# Editing a nanobody against a UPF0102 protein

The target is UPF0102 protein SAMN05216340_11712, from Bacillota.

Target sequence: MKNMGLWGENKAVEFLKAKNYTILARNYHSRFGEIDIIARKQNTIIFVEVKTRKNTAFGFPAEFVDYQKQQKIMKTAQLYINDNFNAEFDYRFDIIEVFHYDDNKVKFNHLKGAFEL

Starting nanobody, numbered sequentially rather than by an antibody scheme: QGQLVESGGGLVQPGGSLRLSCADAGSSFSNFLSGWYRQAPGKERELVARIGVYRPDAYADFVKGRFTISRDNAKSTLYLQMNSLKPEDTAMYYCAKLDRHDGVLLRFYWGQGTRVTVSA

Here is the predicted structure of the unmutated complex.
């Protein structure tokens, strides 16, 4: 069932495309969890968690992919890597915060390499 | 520097067995995907077997039932037991692991390979 998360994901996809990322997959599921967006730029595959934040001051510290969720995303990513093997790629885990304000303005904070590996 | 070193290859007759070893001098195999891949002359490198921290062992369809991947964490060593070898198994065999690079990336690291030749 898609709702507010879908809106945020759509905005993150638009943001990534504007930054010349190629979108490889969305809502990639495994028995361990889900990855919101899988994208590529040059030789790097990026696993992206999208967080929608409403009426939150821009620049507030990104806090909220807790350790357990990071592990689920990392497990799911390794299944993706296994199923889509390419020896030349590097892999990175990012967070994109999508800030939504009452006047329909949207801001983005792209936290590259946000997971503790 | 983690450096993967394969050993145990050689010449063997069809139906024979070999045990490949892959030692990791710099770190362990415990955190991310590791596995065995092979490359025959003129062909692309292909999966043979993988072992992951989070996932049961995976084998390429062509080797299921004949090969067994295992890991000895105390020795930081990955193994491939190869039984019932066939001429089409002739290839250079590579150990690989997915591991940290530059603090924020994951990257596959590869050994130099060990040659397996299966011929009468």
């Amino acid at each position: 069932m898609k709702n507010m998360g879908l809106w945020g994901e759509n905005k993150a996809v638009e943001f990534l495309k504007a930054k010349n990322y190629t979108i490889l997959a969305r809502n990639y599921h495994s028995r361990f969890g889900e990855i919101d967006i899988i994208a590529r730029k040059q030789n790097t595959i990026i696993f992206v968690e999208v967080k929608t934040r409403k009426n939150t001051a821009f620049g507030f510290p990104a806090e909220f992919v807790d350790y357990q969720k990071q592990q689920k995303i990392m497990k799911t990513a390794q299944l993706y890597i296994n199923d889509n093997f390419n020896a030349e790629f590097d892999y990175r885990f990012d967070i994109i915060e999508v800030f939504h304000y009452d006047d329909n303005k949207v801001k983005f904070n792209h936290l590259k390499g946000a997971f503790e590996l | 520097q983690g450096q993967l070193v394969e050993s145990g290859g050689g010449l063997v007759q069809p139906g024979g067995s070999l045990r490949l070893s892959c030692a990791d001098a710099g770190s362990s195999f415990s955190n991310f995907l590791s596995g065995w891949y092979r490359q025959a002359p003129g062909k692309e490198r292909e999966l043979v077997a993988r072992i992951g921290v989070y996932r049961p062992d995976a084998y390429a369809d062509f080797v299921k039932g004949r090969f067994t991947i295992s890991r000895d964490n105390a020795k930081s060593t990955l193994y491939l037991q190869m039984n019932s070898l066939k001429p089409e198994d002739t290839a250079m065999y590579y150990c690989a692991k997915l591991d940290r690079h530059d603090g924020v990336l994951l990257r596959f690291y590869w050994g130099q390979g060990t040659r397996v030749t299966v011929s009468a």

All structures and outcomes here come from computed predictions, and none has been measured.

## 1. L106F

Problem: Binder L106, in CDR3, pairs its backbone with target Y91 and rests against target L117. What does a larger, aromatic side chain do here?

Solution: Predicted affinity falls, so the starting design remains the current lead. Phenylalanine keeps both contacts and also reaches target M74 and F93. The added contacts do not explain the loss, though the ring may fit less comfortably than leucine.

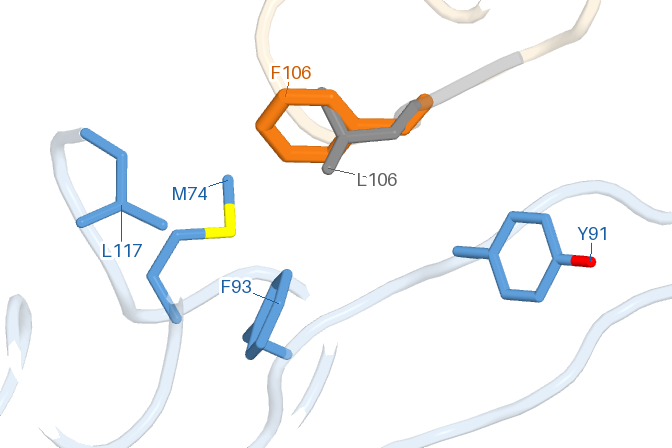
Binder edit L106F is shown with the old side chain in gray, the new one in orange, and target M74, Y91, F93 and L117 in blue. These views use one predicted model apiece and draw its polar contacts as dashes; the description keeps to bonds found in a majority of the models.

## 2. Y54F

Problem: In CDR2, binder Y54 hydrogen-bonds to target Q71 and lies against target K75 and Q78. Does removing its hydroxyl matter?

Solution: The edit is predicted to be tolerated, but it is not kept. The ring now touches target F32, K75 and L79, and the hydrogen bond is gone, which suggests that the bond contributes little.

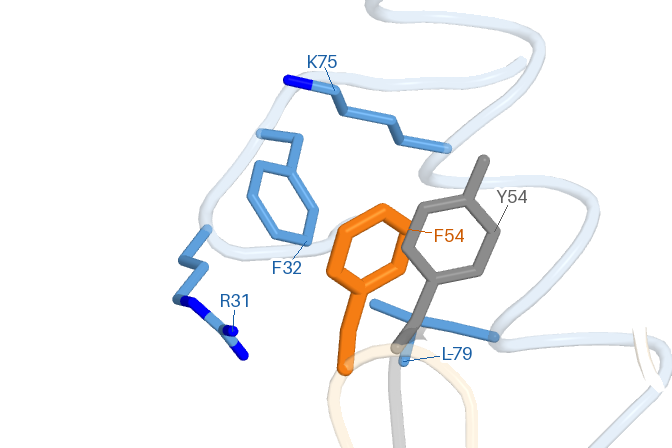
Binder edit Y54F appears with target R31, F32, K75 and L79, the old binder overlaid on the new pose.

## 3. R100Y

Problem: Binder R100, in CDR3, touches target L117 and hydrogen-bonds to its backbone. How does tyrosine compare?

Solution: The modelled interaction gets weaker, and the edit is dropped. Tyrosine still touches target L117 but makes no hydrogen bond. Binder R55 and W110 also lose contact with target L79 and A87, respectively. A rigid ring may be poor at presenting a polar group to this end of the target chain.

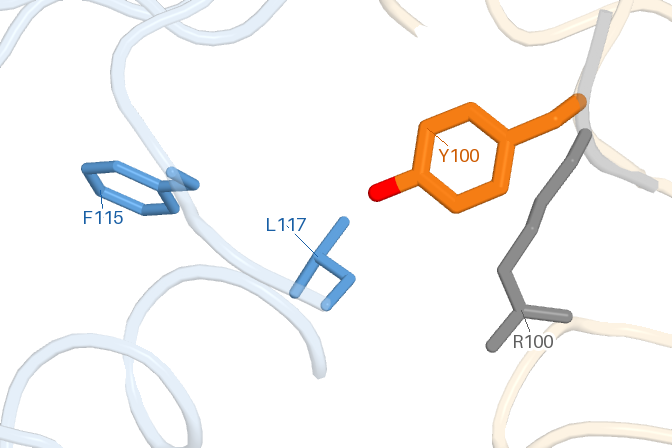
Binder edit R100Y is shown beside target F115 and L117.

## 4. L106V

Problem: Valine shortens binder L106, the CDR3 residue that meets target Y91 and L117, and moves its branch point toward the backbone. What follows?

Solution: The mutant shows a predicted loss and is set aside. Both local contacts survive, but binder F32 parts from target M74. Since a larger and a smaller side chain both fall short, leucine's particular shape probably matters.

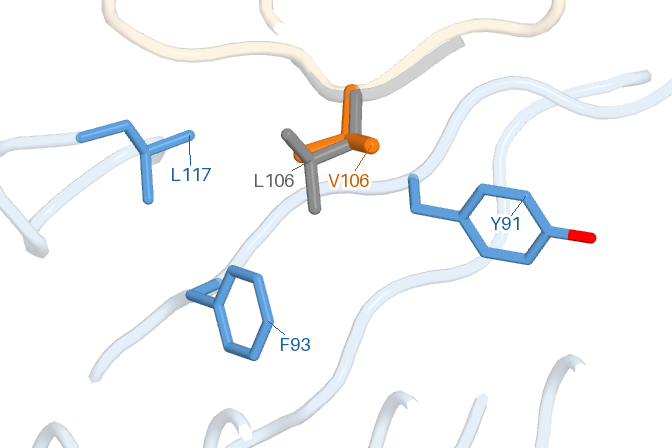
Target Y91, F93 and L117 are drawn around binder edit L106V.

## 5. R55A

Problem: Binder R55, in CDR2, forms a salt bridge with target D83 and leans on target L79. What happens when it is trimmed to alanine?

Solution: Predicted affinity rises, and this mutant becomes the current lead. Alanine only grazes target L79 and N82, and the salt bridge disappears. Binder N31 gains a backbone hydrogen bond to target Q78, while binder R50 loses a hydrogen bond to target N82. Removing a long side chain may let the binder settle better against the target helix.

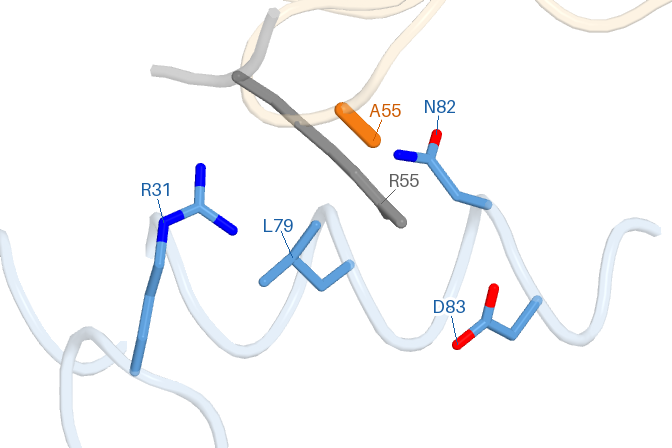
Binder edit R55A is shown with target R31, L79, N82 and D83.

## 6. N31Q

Problem: In the current lead, binder N31 of CDR1 has a backbone hydrogen bond to target Q78. What is the effect of lengthening its side chain by one carbon?

Solution: Predicted affinity holds steady, and the edit is not adopted. Glutamine only brushes target Q78, but binder R50 regains its bond to target N82 and binder L98 meets target I81. These changes may offset one another.

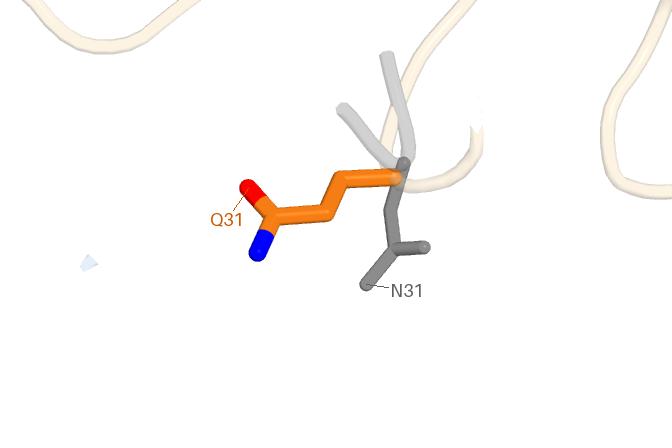
Binder edit N31Q is shown with no target residue near enough to draw.

## 7. L105K

Problem: Binder L105, in CDR3, lies against target R92. How does a positively charged lysine fare in its place?

Solution: The modelled interaction is about as strong as before, so leucine stays. Lysine makes only glancing contact with target D90, Y91 and L117. The leucine's contact with target R92 therefore seems dispensable.

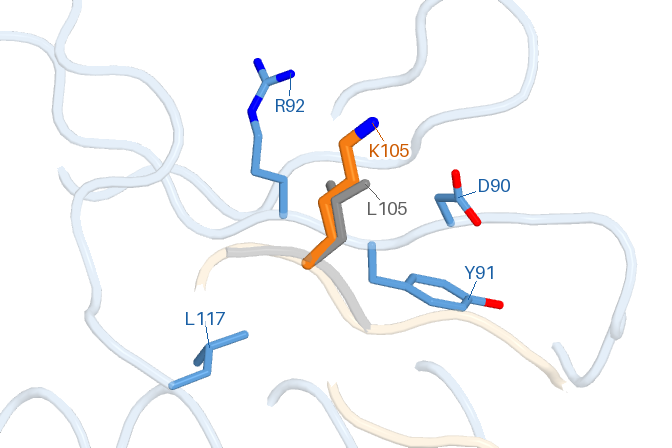
Binder edit L105K appears among target D90, Y91, R92 and L117.

## 8. L33N

Problem: Binder L33, in CDR1, sits on I81 and N82 of the target helix. What does asparagine, similar in size but polar, do here?

Solution: Predicted affinity falls sharply, and the mutant is discarded. The binder can no longer be placed reliably on the target, so there are no new contacts to interpret. One plausible cause is the cost of burying an amide against the nonpolar target I81.

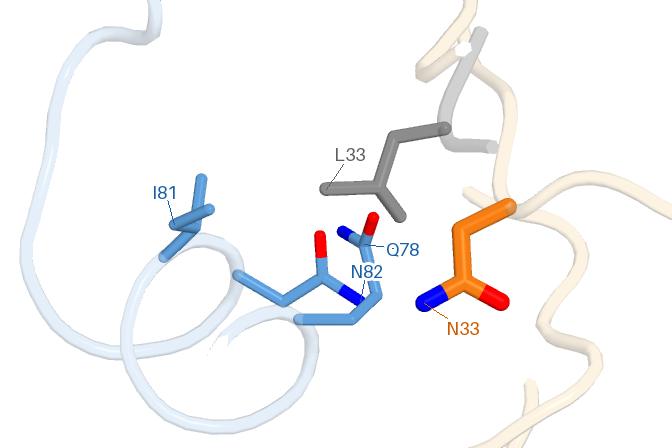
Binder edit L33N is drawn with target Q78, I81 and N82.

## 9. Y54D

Problem: Binder Y54 now makes a backbone hydrogen bond to target R31 and touches target F32, K75, Q78 and L79. What comes of exchanging this CDR2 ring for a short acid?

Solution: There is no clear predicted gain or loss, and tyrosine is retained. Aspartate still touches target F32 and K75 and forms a salt bridge with the lysine. Elsewhere, the backbone bond to target Q78 passes from binder N31 to L33, and binder G103 loses its backbone pairing with target L117. The salt bridge may make up for the missing ring.

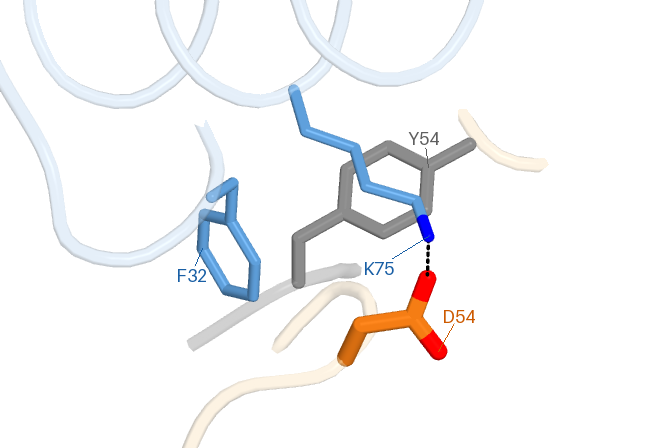
Binder edit Y54D appears with target F32 and K75, the old binder overlaid on the new pose.

## 10. V104I

Problem: Binder V104, in CDR3, rests on target G113. Does an extra carbon make a difference?

Solution: Predicted affinity hardly moves, and the current lead stands. Isoleucine meets the same glycine, binder L105 picks up target D90, and binder G103 loses its backbone bond to target L117. The added bulk apparently finds no pocket to fill.

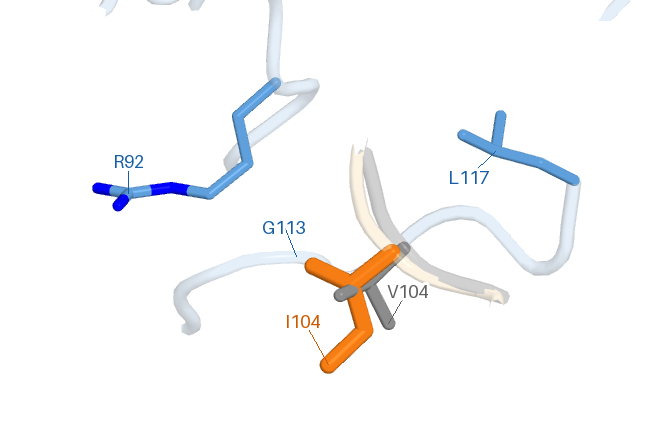
Target R92, G113 and L117 are shown around binder edit V104I.

## 11. L33P

Problem: Proline replaces binder L33, the CDR1 residue against target I81 and N82. How does its compact, backbone-constraining ring affect the design?

Solution: The modelled interaction gets much stronger, and the current lead now carries both R55A and L33P. Proline touches target I81 and F85, and binder L98 also gains contact with target I81. Unlike asparagine, proline keeps this patch nonpolar, and it may also hold the loop in a favorable shape.

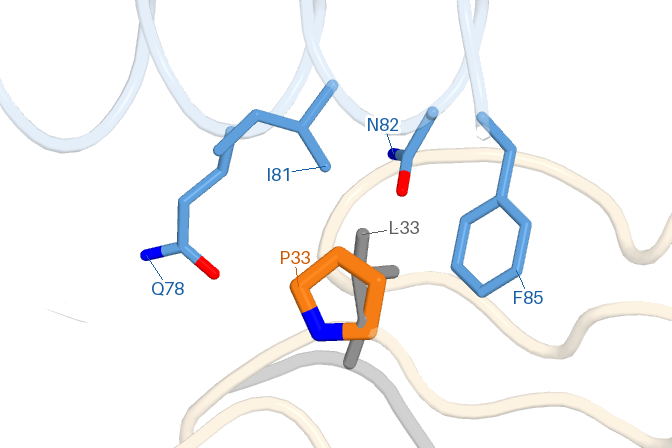
Binder edit L33P is shown with target Q78, I81, N82 and F85.

## 12. Y54A

Problem: In the current lead, binder Y54 contacts target F32 and K75 and has a backbone hydrogen bond to target R31. What if its side chain is reduced to a methyl group?

Solution: A large predicted loss follows, and the edit is dropped. Alanine has no consistent contact with the target, although binder R100 gains a hydrogen bond to the backbone of target L117. Phenylalanine and aspartate, tolerated in earlier leads, both reach target F32 and K75, so that reach probably matters more than aromaticity.

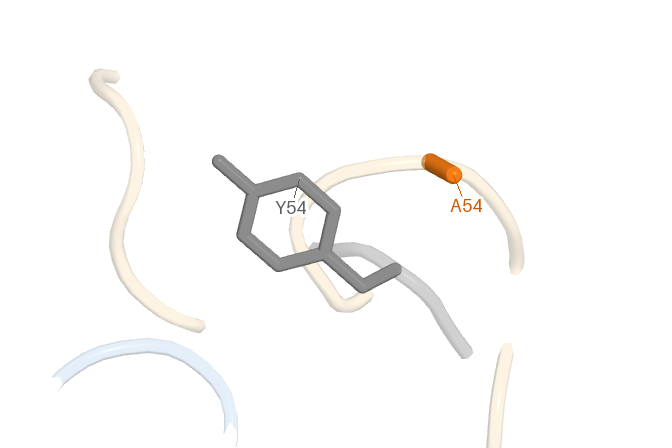
Binder edit Y54A is shown with the old binder overlaid on the new pose and no target residue within drawing distance.

## 13. F108R

Problem: Binder F108, in CDR3, nestles among target F85, A87 and Y91. What does arginine, a charged hydrogen-bond donor, do there?

Solution: The edit is predicted to be severely damaging and is not kept. Arginine hydrogen-bonds to the backbones of target F85, A87 and F89, and binder R45 gains a salt bridge with target E88. However, position 108 no longer touches target Y91, and binder Y37 loses its hold on target A87. The new polar bonds probably cannot repay the disruption of an aromatic cluster.

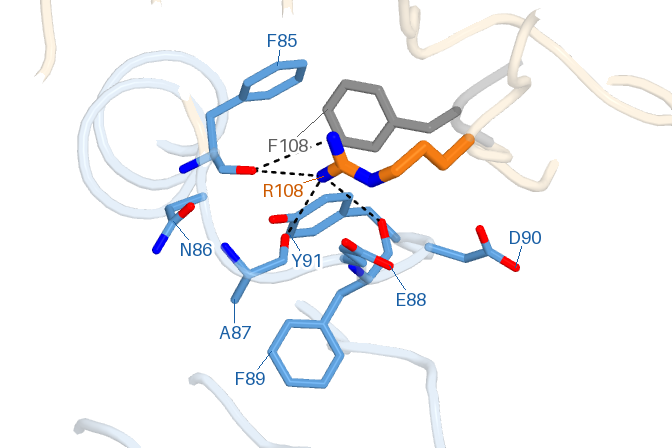
Binder edit F108R is drawn beside the target stretch from F85 to Y91.

## 14. L105I

Problem: Binder L105 still touches target R92 from CDR3. How does its isomer isoleucine compare?

Solution: The two are about level in predicted affinity, so leucine remains. Isoleucine contacts target D90 as well as R92. Together with the lysine mutant, this suggests a position with loose side-chain requirements.

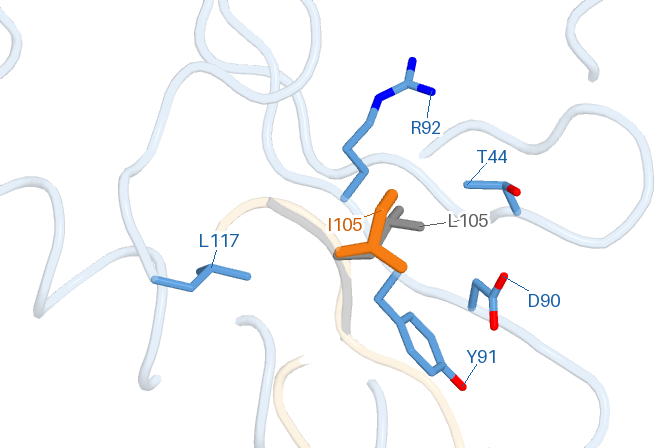
Binder edit L105I appears with target T44, D90, Y91, R92 and L117.

## 15. R107S

Problem: Binder R107, in CDR3, lies against target D90 and forms a salt bridge with it. What happens with a small, neutral serine?

Solution: Serine is predicted to be tolerated, though it is not carried forward. It scarcely reaches target D90, and binder L106 and F108 stop resting on target Y91, while binder Y54 gains contact with target L79. The salt bridge seems to add little, perhaps because water competes for both charges.

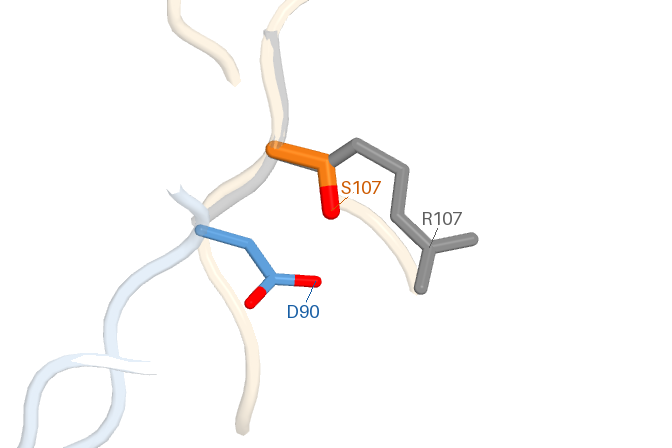
Binder edit R107S is shown next to target D90.

## 16. N31Y

Problem: Binder N31, in CDR1, now only skims target Q78. What does a bulky tyrosine change?

Solution: The modelled interaction is essentially unchanged, and the current lead stays. Tyrosine makes a backbone hydrogen bond to target Q78, but its ring finds no partner. As with glutamine, the side chain appears to matter little.

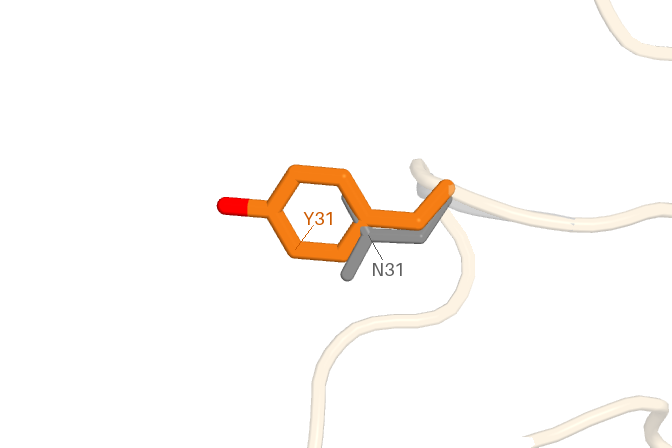
Binder edit N31Y is shown with no target residue close enough to include.

## 17. R100N

Problem: In the current lead, binder R100 touches target L117 without a hydrogen bond. How does a shorter, uncharged amide fare at this CDR3 position?

Solution: Predicted affinity stays about the same, and arginine is kept. Asparagine hydrogen-bonds to the backbone of target L117, while binder L105 shifts from target R92 to D90. A positive charge thus seems unnecessary if a suitably placed polar group is present.

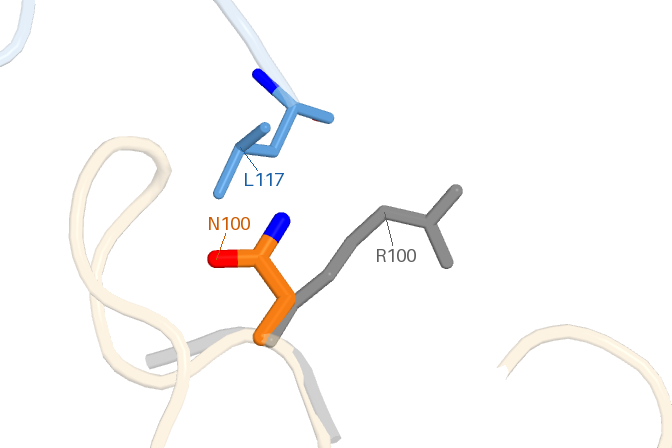
Binder edit R100N appears beside target L117.

## 18. R100V

Problem: The same binder R100, in contact with target L117, becomes a branched, nonpolar valine. What is the result?

Solution: The modelled interaction gets far weaker, and the mutant is set aside. The prediction offers no trustworthy arrangement of the complex, so contacts cannot explain the loss. Valine's side chain cannot hydrogen-bond as arginine and asparagine can, and its branching near the backbone may distort CDR3.

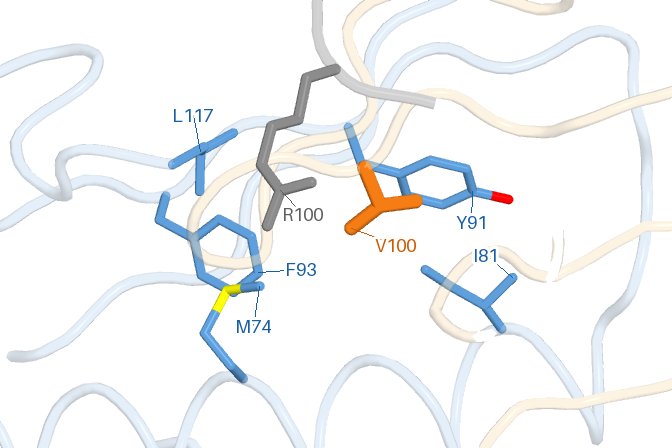
The binder's R100V mutant is overlaid on the earlier design's pose, with target M74, I81, Y91, F93 and L117.

## 19. V104T

Problem: Threonine puts a hydroxyl in place of one methyl of binder V104, the CDR3 residue on target G113. Does the polarity matter?

Solution: The edit is predicted to be neutral and is not adopted. Threonine keeps the glycine contact, binder L105 gains target D90, and binder V53 loses a backbone bond to target N82. With isoleucine also tolerated, this contact seems insensitive to modest changes in size or polarity.

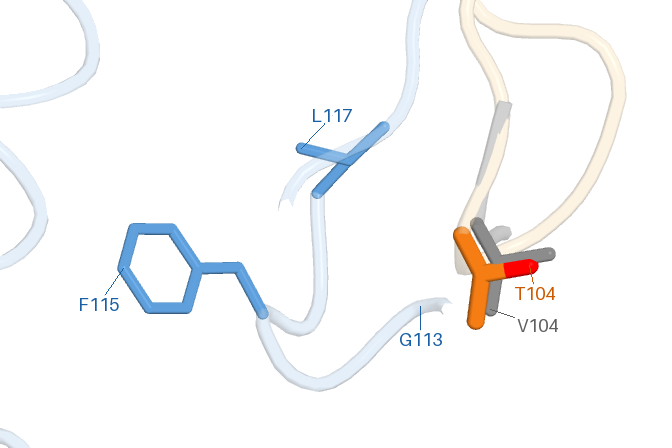
Binder edit V104T is shown with target G113, F115 and L117.

## The final design and what the target favors

The best design carries R55A and L33P, and its predicted affinity is far above that of the starting nanobody. Its interface is modelled with confidence.

Final sequence: QGQLVESGGGLVQPGGSLRLSCADAGSSFSNFPSGWYRQAPGKERELVARIGVYAPDAYADFVKGRFTISRDNAKSTLYLQMNSLKPEDTAMYYCAKLDRHDGVLLRFYWGQGTRVTVSA

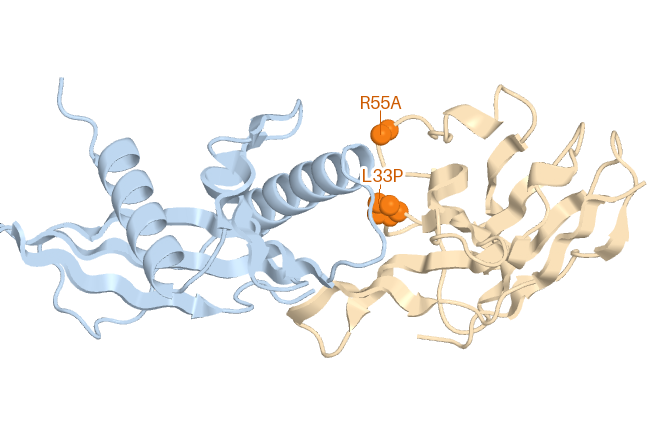
The whole final complex is shown with the target in pale blue, the binder in pale orange, and the side chains changed by L33P and R55A as orange spheres.

The predictions favor a binder that covers target I81, F85, A87 and Y91 with nonpolar and aromatic side chains. Proline at binder position 33 and phenylalanine at 108 serve this patch, joined by the unedited binder Y37, L47, L98 and W110. Asparagine at 33 and arginine at 108 both bring large predicted losses, the latter despite new hydrogen bonds.

In CDR3, the model pairs the binder's backbone with target Y91 and L117. It prefers leucine at binder position 106 to either phenylalanine or valine. At binder position 100 it favors arginine or asparagine, and argues against tyrosine and especially valine.

In CDR2, binder position 54 appears to need a side chain that reaches target F32 and K75, whether aromatic or acidic, so alanine is best avoided there. Next door at 55, alanine is favored over arginine. Binder positions 31, 104, 105 and 107 tolerate every replacement tried. Overall, the predictions reward a close fit on the nonpolar patch more than salt bridges to target D83 or D90.